Researcher: The target is methionine–tRNA ligase, or possibly one domain of it. Its sequence is: MEKPEITLDDLGLIEEKLEIRIGQIMAAEIIPKSFGLKLTVIFGENESDEKTSFTNLGKFFKPEDFIGLLCPFITNLAPAEIKGVKSEVMIMVAKDKNGKIDLSNYSIGSNLM

The starting design is a 65-residue minibinder: SERRFIEAARRAALLVLFLMEEARRRRDDDEDDDDEFIEVEVPVLDENGEVVMYIIVLQPLYFSN

A model of the two together, with the target as the first chain:
């Protein structure tokens, strides 16, 4: 039996459930034998609340391009393990008109609830 | 402004999740790339409707949970 088609109402329910927070990247490490990066991210003043993310953006950007950036992250996805990295959050990166990573001026944790 | 940036981020998140689900439903054996991923770009507009930046997401299709 085939799955039913996704409706616009289904998409609206997903959007309402999304949690997006501004996080600050504290470390970025190349994952050996891959284009992946392991990012270490914080979402507040308490550094004990670090999260880990896997991203393929290393294919296009160097690790040093991320250090200190404030980026939006999807924070309420089920964790997954990708190439030996536990990915707890998903990065969304802003870029300027030239395709370079752009720094956000938003405060860390702007969407803290 | 900050509102438009957040709105674009929500749209990018929704689109990437939608595309991940579509890719999961339609995966077959002709996709052998080690770094297969979804790329999404969403413009951030100013008050005049002009693009000031883009939000990008590269999400790997390969994950286990």
């Amino acid at each position: 039996m085939e799955k039913p088609e996704i409706t616009l109402d289904d998409l609206g329910l997903i959007e309402e459930k999304l949690e997006i927070r501004i996080g600050q990247i504290m470390a970025a490490e190349i994952i050996p034998k891959s284009f992946g990066l392991k990012l270490t991210v914080i979402f507040g003043e308490n550094e004990s609340d670090e999260k880990t993310s896997f991203t393929n953006l290393g294919k296009f950007f160097k690790p040093e391009d991320f250090i200190g950036l404030l980026c939006p992250f999807i924070t309420n996805l089920a964790p997954a393990e990708i190439k030996g990295v536990k990915s707890e959050v998903m990065i969304m990166v802003a870029k300027d008109k030239n395709g370079k990573i752009d720094l956000s001026n938003y405060s860390i944790g702007s969407n803290l609830m | 402004s900050e509102r438009r940036f957040i709105e674009a981020a929500r749209r990018a998140a929704l689109l990437v999740l939608f595309l991940m689900e579509e890719a999961r439903r339609r995966r077959d054996d002709d996709e052998d790339d080690d770094d297969e991923f979804i790329e999404v770009e969403v413009p951030v507009l100013d008050e005049n409707g002009e693009v000031v930046m883009y939000i990008i997401v590269l999400q790997p299709l390969y994950f286990s949970n």

What site does it occupy?

Modeller: The binder's helix lies across a largely hydrophobic surface that includes target Pro72, Ile74, Met92 and Tyr106. Its second strand makes backbone hydrogen bonds with target Val93 and Lys95. All the structures and shifts in binding we discuss are predictions, not measurements.

Researcher: Summarise the binding consequence of the F5Y and Q59D mutant.

Modeller: Greatly reduced binding is predicted. In the starting design, helix residue Phe5 rests against target Pro72 and Tyr106, and strand residue Gln59 against target Met90. The mutant cannot be placed reliably. A hydroxyl or a charge may be costly beside those nonpolar groups, but either change could be responsible.

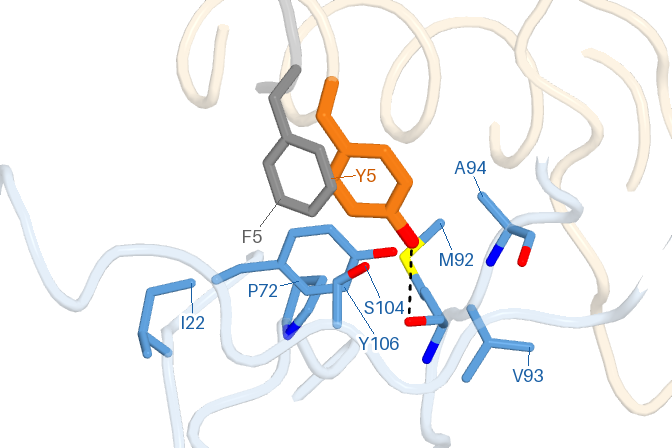
F5Y near target Pro72, Met92 and Tyr106, with the old side chain gray, the new one orange and target residues blue. Only one of the repeated predictions is pictured each time, with dashes for its possible hydrogen bonds; the text counts only contacts that most of the models share.

Researcher: What do I56L and S64N do to affinity?

Modeller: They raise predicted affinity. On the second strand, Leu56 keeps the backbone bond to target Val93 and the contact with Lys95, and also reaches target Leu57, perhaps because leucine branches farther from the backbone. Loop residue Asn64 only grazes target Ala80. Their contributions cannot be separated, and both enter the parent sequence, the best design so far.

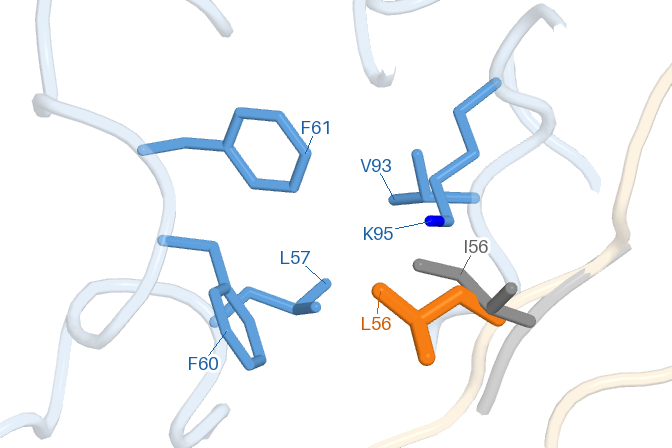
I56L beside target Leu57, Val93 and Lys95.

Researcher: Does the A9H and L17I mutant bind more tightly than the parent sequence?

Modeller: No, predicted binding is essentially unchanged. Ala9 on the helix scarcely reaches the target, whereas His9 meets target Pro72, Met92 and Leu112 and hydrogen-bonds to Tyr106. Binder Ile17 keeps target Leu77 and adds Ile14. Contacts lost by binder Glu2 and Phe37 may offset these gains. Neither change is kept.

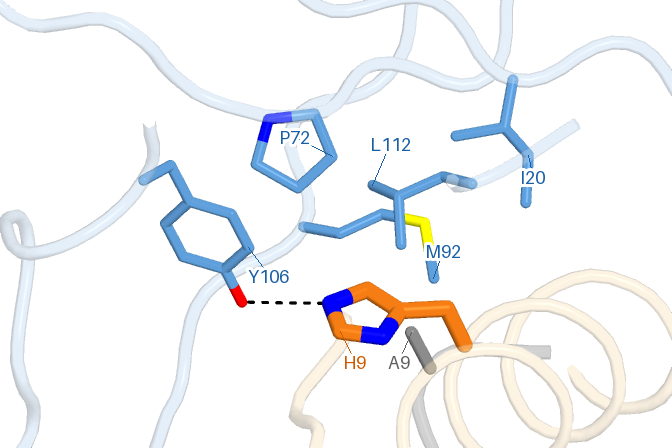
A9H among target Pro72, Met92, Tyr106 and Leu112.

Researcher: Summarise the effect of F5V with D35E.

Modeller: Reduced binding is predicted. Binder Phe5 touches target Tyr106 and Leu112 in the parent sequence, but the smaller valine reaches only Tyr106. In the binder's loop, Glu35 lies against target Phe35, giving up the salt bridge that Asp35 makes with target Lys83. Either loss could matter.

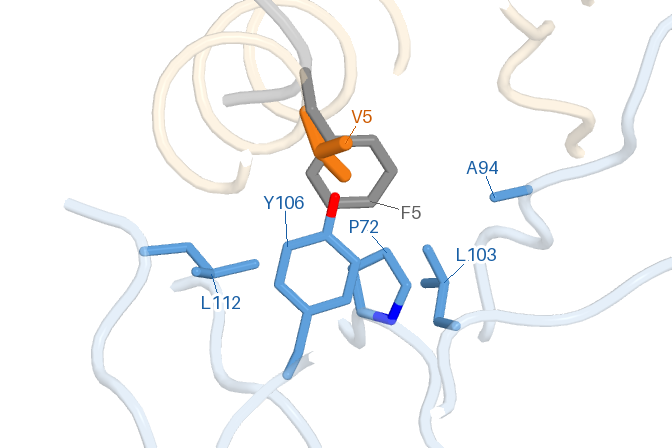
F5V near target Tyr106 and Leu112.

Researcher: What do F5M and R25M do to affinity?

Modeller: They lower it in the prediction. Binder Met5 also keeps target Tyr106 and loses Leu112, suggesting that a flexible chain fills this space less well than a flat ring. Farther along the helix, Met25 loses arginine's faint contact with target Pro4 and Ile6.

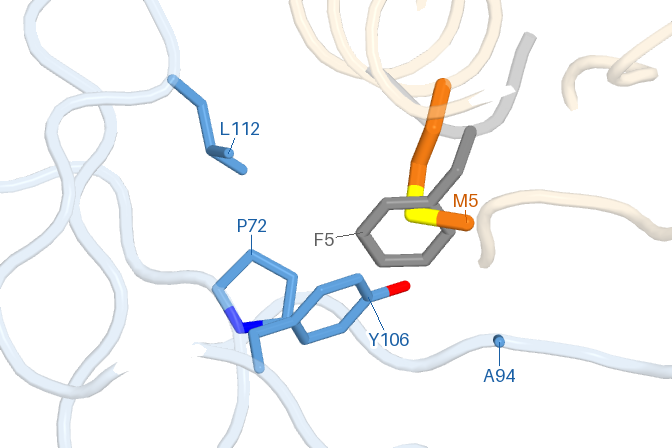
F5M near target Pro72, Tyr106 and Leu112.

Researcher: Does the V52A and I55L mutant bind more tightly?

Modeller: No, modelled binding is weaker. Both changes are on the second strand. Binder Ile55 sits against target Met92, whereas leucine merely brushes Val93. Binder position 52 is marginal either way, moving from target Asp96 to Lys97, so poorer packing at 55 seems the likelier cause.

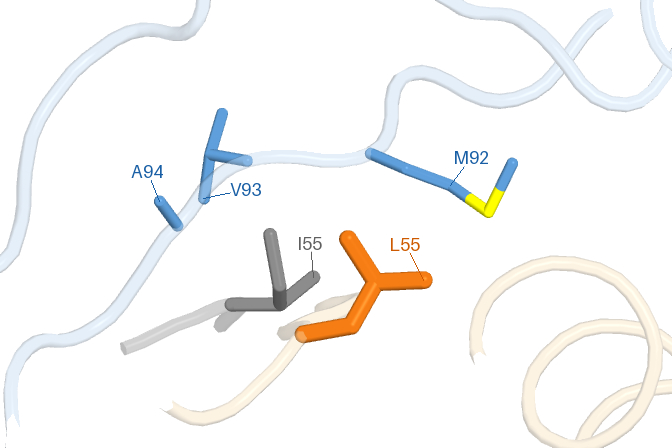
I55L beside target Met92, Val93 and Ala94.

Researcher: What is the binding consequence of V16M with F37P?

Modeller: A large predicted reduction, with no dependable pose. In the parent sequence, helix residue Val16 contacts target Met90, and Phe37 on the first strand contacts target Asn56 and Lys59. Proline removes both the aromatic ring and a backbone NH, which may disturb the strand.

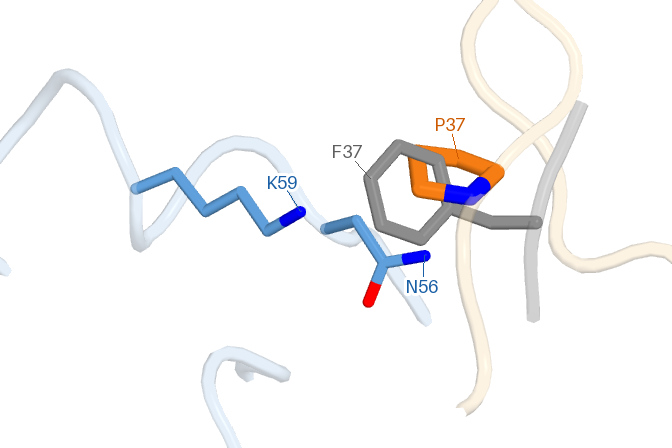
F37P beside target Asn56 and Lys59.

Researcher: How do E2R and R10F affect affinity?

Modeller: They sharply lower computed affinity. At the start of the helix, Arg2 loses glutamate's contact with target Tyr106. Binder Arg10 lightly touches several target residues, including Glu15, while Phe10 settles against target Leu18. Losing a positive charge near that glutamate may contribute.

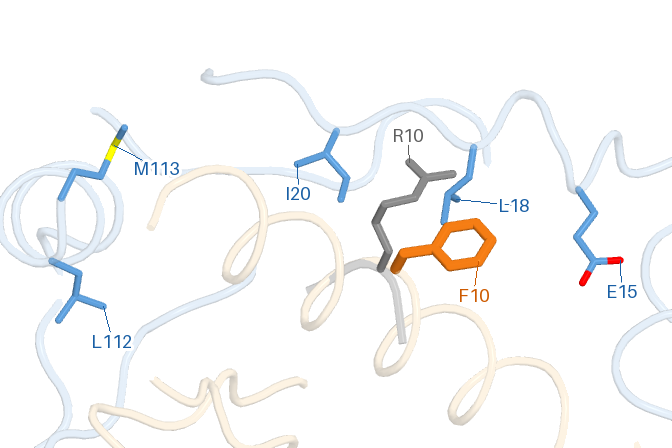
R10F near target Glu15, Leu18 and Ile20.

Researcher: Is binding tighter with E2I and L56N?

Modeller: No, it is predicted to be far weaker, and the mutant's placement is uncertain. The changes replace binder Glu2, next to target Tyr106, and binder Leu56, next to target Leu57 and Lys95. Asparagine is close to leucine in size, but its polar amide probably suits those carbon surfaces poorly.

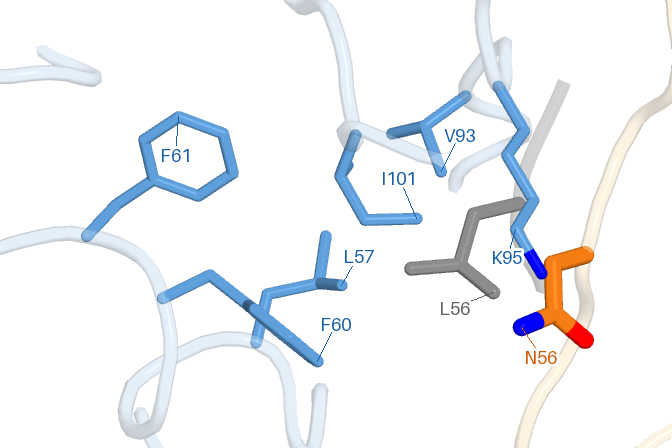
L56N among target Leu57, Val93 and Lys95.

Researcher: Summarise the effect of L17F with F37N.

Modeller: Reduced binding is expected. Helix residue 17 contacts target Leu77 either way, so the ring gains no partner. Binder Asn37 hydrogen-bonds to target Asn56 but loses Lys59, and binder Leu56 loses its packing against target Lys95. The new hydrogen bond may not repay the lost packing.

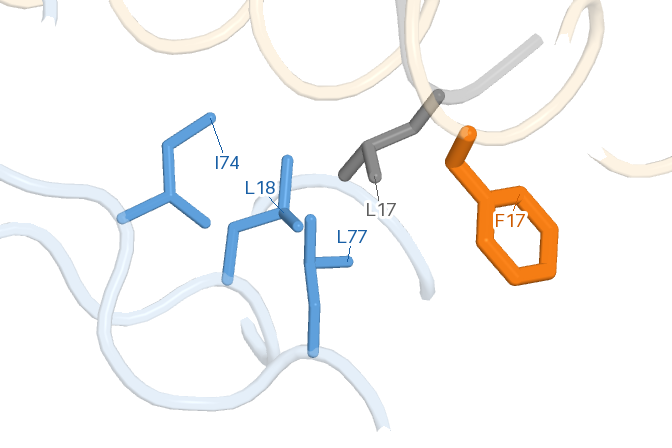
L17F near target Leu18, Ile74 and Leu77.

Researcher: What do L56Y and L58I do to affinity?

Modeller: Nothing meaningful; predicted affinity holds steady. Binder Tyr56 keeps the backbone bond and lies against target Val93, Lys95 and Ile101, though no longer Leu57. Binder Ile58 retains target Asn56 and Leu57 but loses Phe60. Position 56 seems to have room for a ring, although gains and losses may cancel. The parent sequence stays as it is.

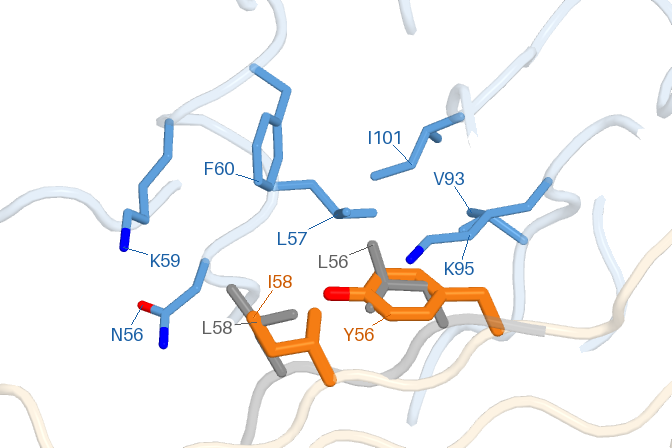
L56Y and L58I with target Leu57, Phe60, Val93, Lys95 and Ile101.

Researcher: Does the V16Q and F37P mutant bind more tightly?

Modeller: No, computed binding is much weaker, and no reliable pose emerges. Proline again replaces the ring that meets target Asn56 and Lys59, while glutamine puts a polar group where valine meets target Met90. The shared proline is a reasonable suspect, but both mutants carrying it also alter binder Val16.

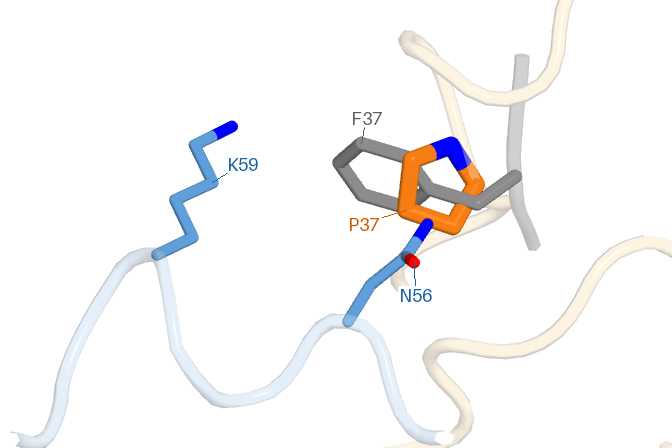
F37P laid onto the parent sequence's pose, beside target Asn56 and Lys59.

Researcher: Summarise the binding consequence of Y54V with V57T.

Modeller: Greatly reduced predicted binding, without a trustworthy structure. In the parent sequence's second strand, Tyr54 makes a backbone bond with target Lys95, and Val57 nestles against target Met90 and Met92. Threonine has valine's shape but swaps a methyl for a hydroxyl, which may be unwelcome between methionines.

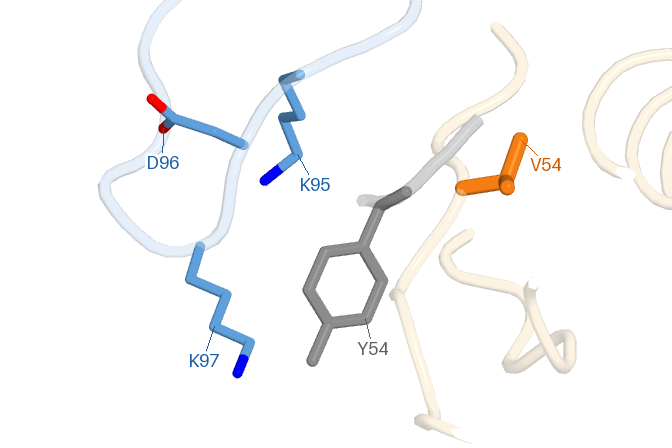
Y54V laid onto the parent sequence's pose, near target Lys95, Asp96 and Lys97.

Researcher: What do E41P and M53R do to affinity?

Modeller: They lower it greatly in the prediction. Glu41 on the first strand forms a salt bridge with target Lys95, and Met53 on the second skims target Ala94, Lys95 and Asp96. Proline removes the acid and may distort the strand, while arginine could repel that lysine. The mutant's pose is too uncertain to check either idea.

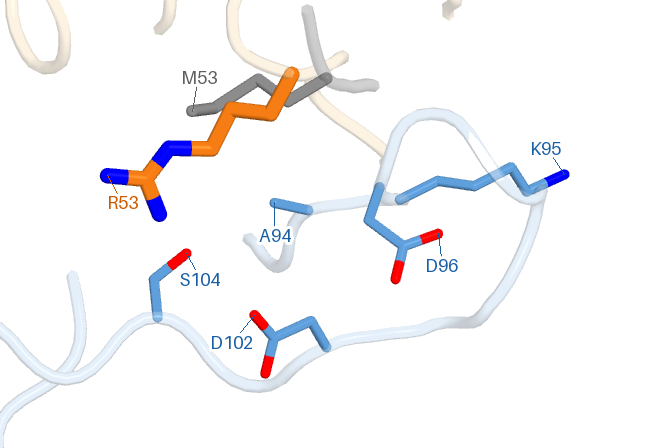
M53R near target Ala94, Lys95 and Asp96.

Researcher: Do R10K and L56K tighten binding?

Modeller: No, predicted binding is far weaker, with no well-defined complex. Binder Lys10 keeps the charge near target Glu15 but lacks arginine's broad hydrogen-bonding group. Binder Lys56 puts a positive charge where leucine meets target Leu57 and Lys95. Together with the asparagine mutant, this suggests that position 56 prefers a hydrophobic side chain.

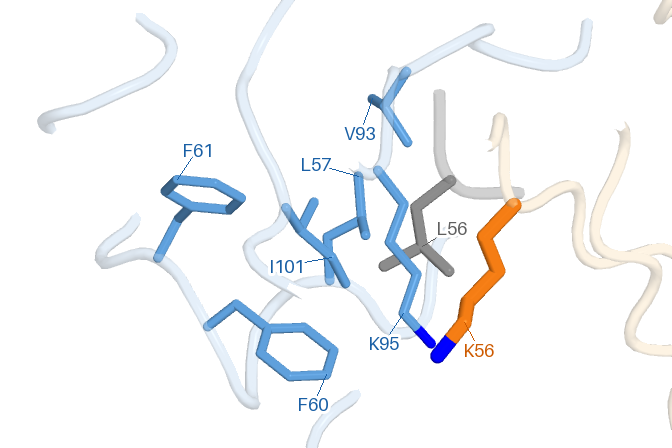
L56K among target Leu57, Phe60 and Lys95.

Researcher: Summarise the effect of A9L with D34P.

Modeller: Greatly enhanced binding is predicted. Helix residue Ala9 only brushes target Ile20 and Met92, whereas leucine fits against both and Pro72. It plausibly fills a hydrophobic hollow without burying polar atoms, as histidine would. Binder Glu2 also gains a hydrogen bond to target Tyr106. Loop residue 34 hardly touches target Lys83 before or after, but proline might help by stiffening the loop. Both changes join the parent sequence.

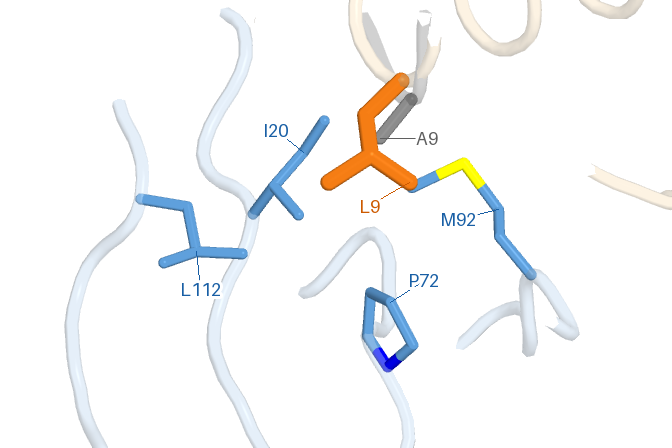
A9L among target Ile20, Pro72 and Met92.

Researcher: What do P60I and F63Y do to affinity?

Modeller: They raise computed affinity. On the second strand, Ile60 keeps proline's contacts with target Phe54 and Ile82 and adds a backbone hydrogen bond to target Asn56, possibly through the NH that proline lacks. In the loop, Phe63 only skims target Ala80 and Glu81, while Tyr63 rests against target Ala80 and Ile82. Either change may help, and both are carried forward.

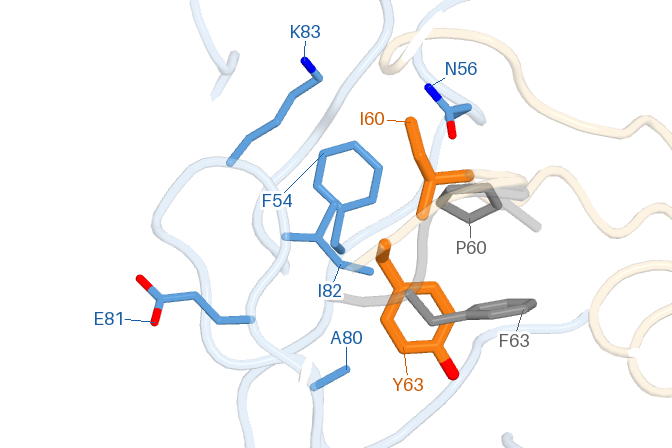
P60I and F63Y with target Phe54, Asn56, Ala80 and Ile82.

Researcher: Does the I55L and V57Q mutant bind more tightly than this parent sequence?

Modeller: No, modelled binding is far weaker. Binder position 55 still touches target Ala94, but binder Gln57 loses target Met90, keeping only Met92. The whole pose shifts: binder Arg10 gains hydrogen bonds to the target's backbone, while binder Glu39 loses its salt bridge with target Lys59. A longer, polar residue at 57 may unseat the strand, though I55L could contribute.

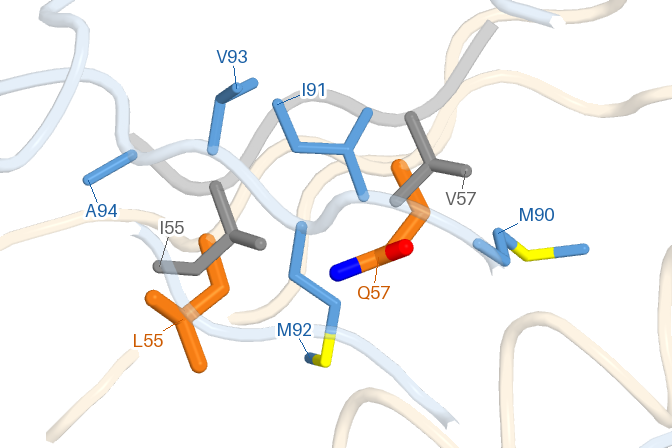
V57Q and I55L beside target Met90, Met92 and Ala94.

Researcher: Summarise the binding consequence of E39M with V57N.

Modeller: Reduced binding is predicted. On the first strand, Met39 trades the salt bridge with target Lys59 for contact with target Phe60. Binder Asn57 still meets target Met90 and Met92, but its amide probably suits them less well than valine does. Binder Phe37 and Leu58 also lose contacts.

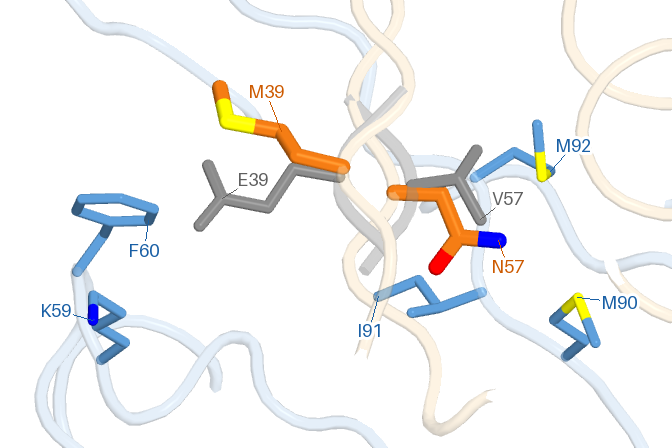
V57N and E39M with target Lys59, Phe60, Met90 and Met92.

Researcher: Which design is best overall?

Modeller: The one carrying A9L, D34P, I56L, P60I, F63Y and S64N. It has a confidently modelled interface and is predicted to bind far better than the starting design. Its sequence is: SERRFIEALRRAALLVLFLMEEARRRRDDDEDDPDEFIEVEVPVLDENGEVVMYILVLQILYYNN

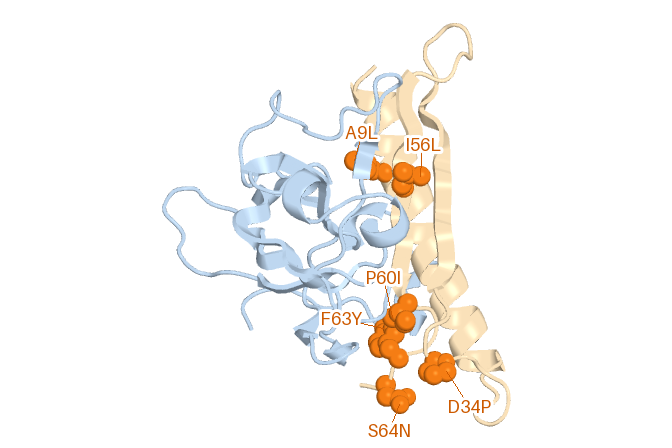
The whole final complex, with the target pale blue, the binder pale orange and side chains that differ from the start as orange spheres.

Researcher: What does this target want from a binder?

Modeller: The predictions favor hydrophobic packing from both the helix and the second strand, though paired changes make each residue's role an inference. On the helix, they favor Phe5 against target Tyr106 and Leu9 among target Ile20, Pro72 and Met92. On the strand, they favor backbone bonds to target Asn56, Val93 and Lys95, supported by nonpolar binder side chains: Ile55, Leu56, Leu58, Ile60 and the small Val57, which meets target Met90 and Met92.

Around that core, they favor binder Phe37 against target Asn56 and Lys59, and binder Tyr63 against target Ala80 and Ile82. Binder Arg10, Asp35 and Glu39 supply opposite charges to target Glu15, Lys83 and Lys59, respectively.

They disfavor small polar or charged residues at binder position 56, polar ones at 57, and replacing Phe5 or Arg10. Proline appears acceptable in the loop at 34, but is best avoided in the first strand. Extra contacts alone do not ensure a predicted gain, and seem most useful when they match the target's chemistry and preserve the surrounding packing.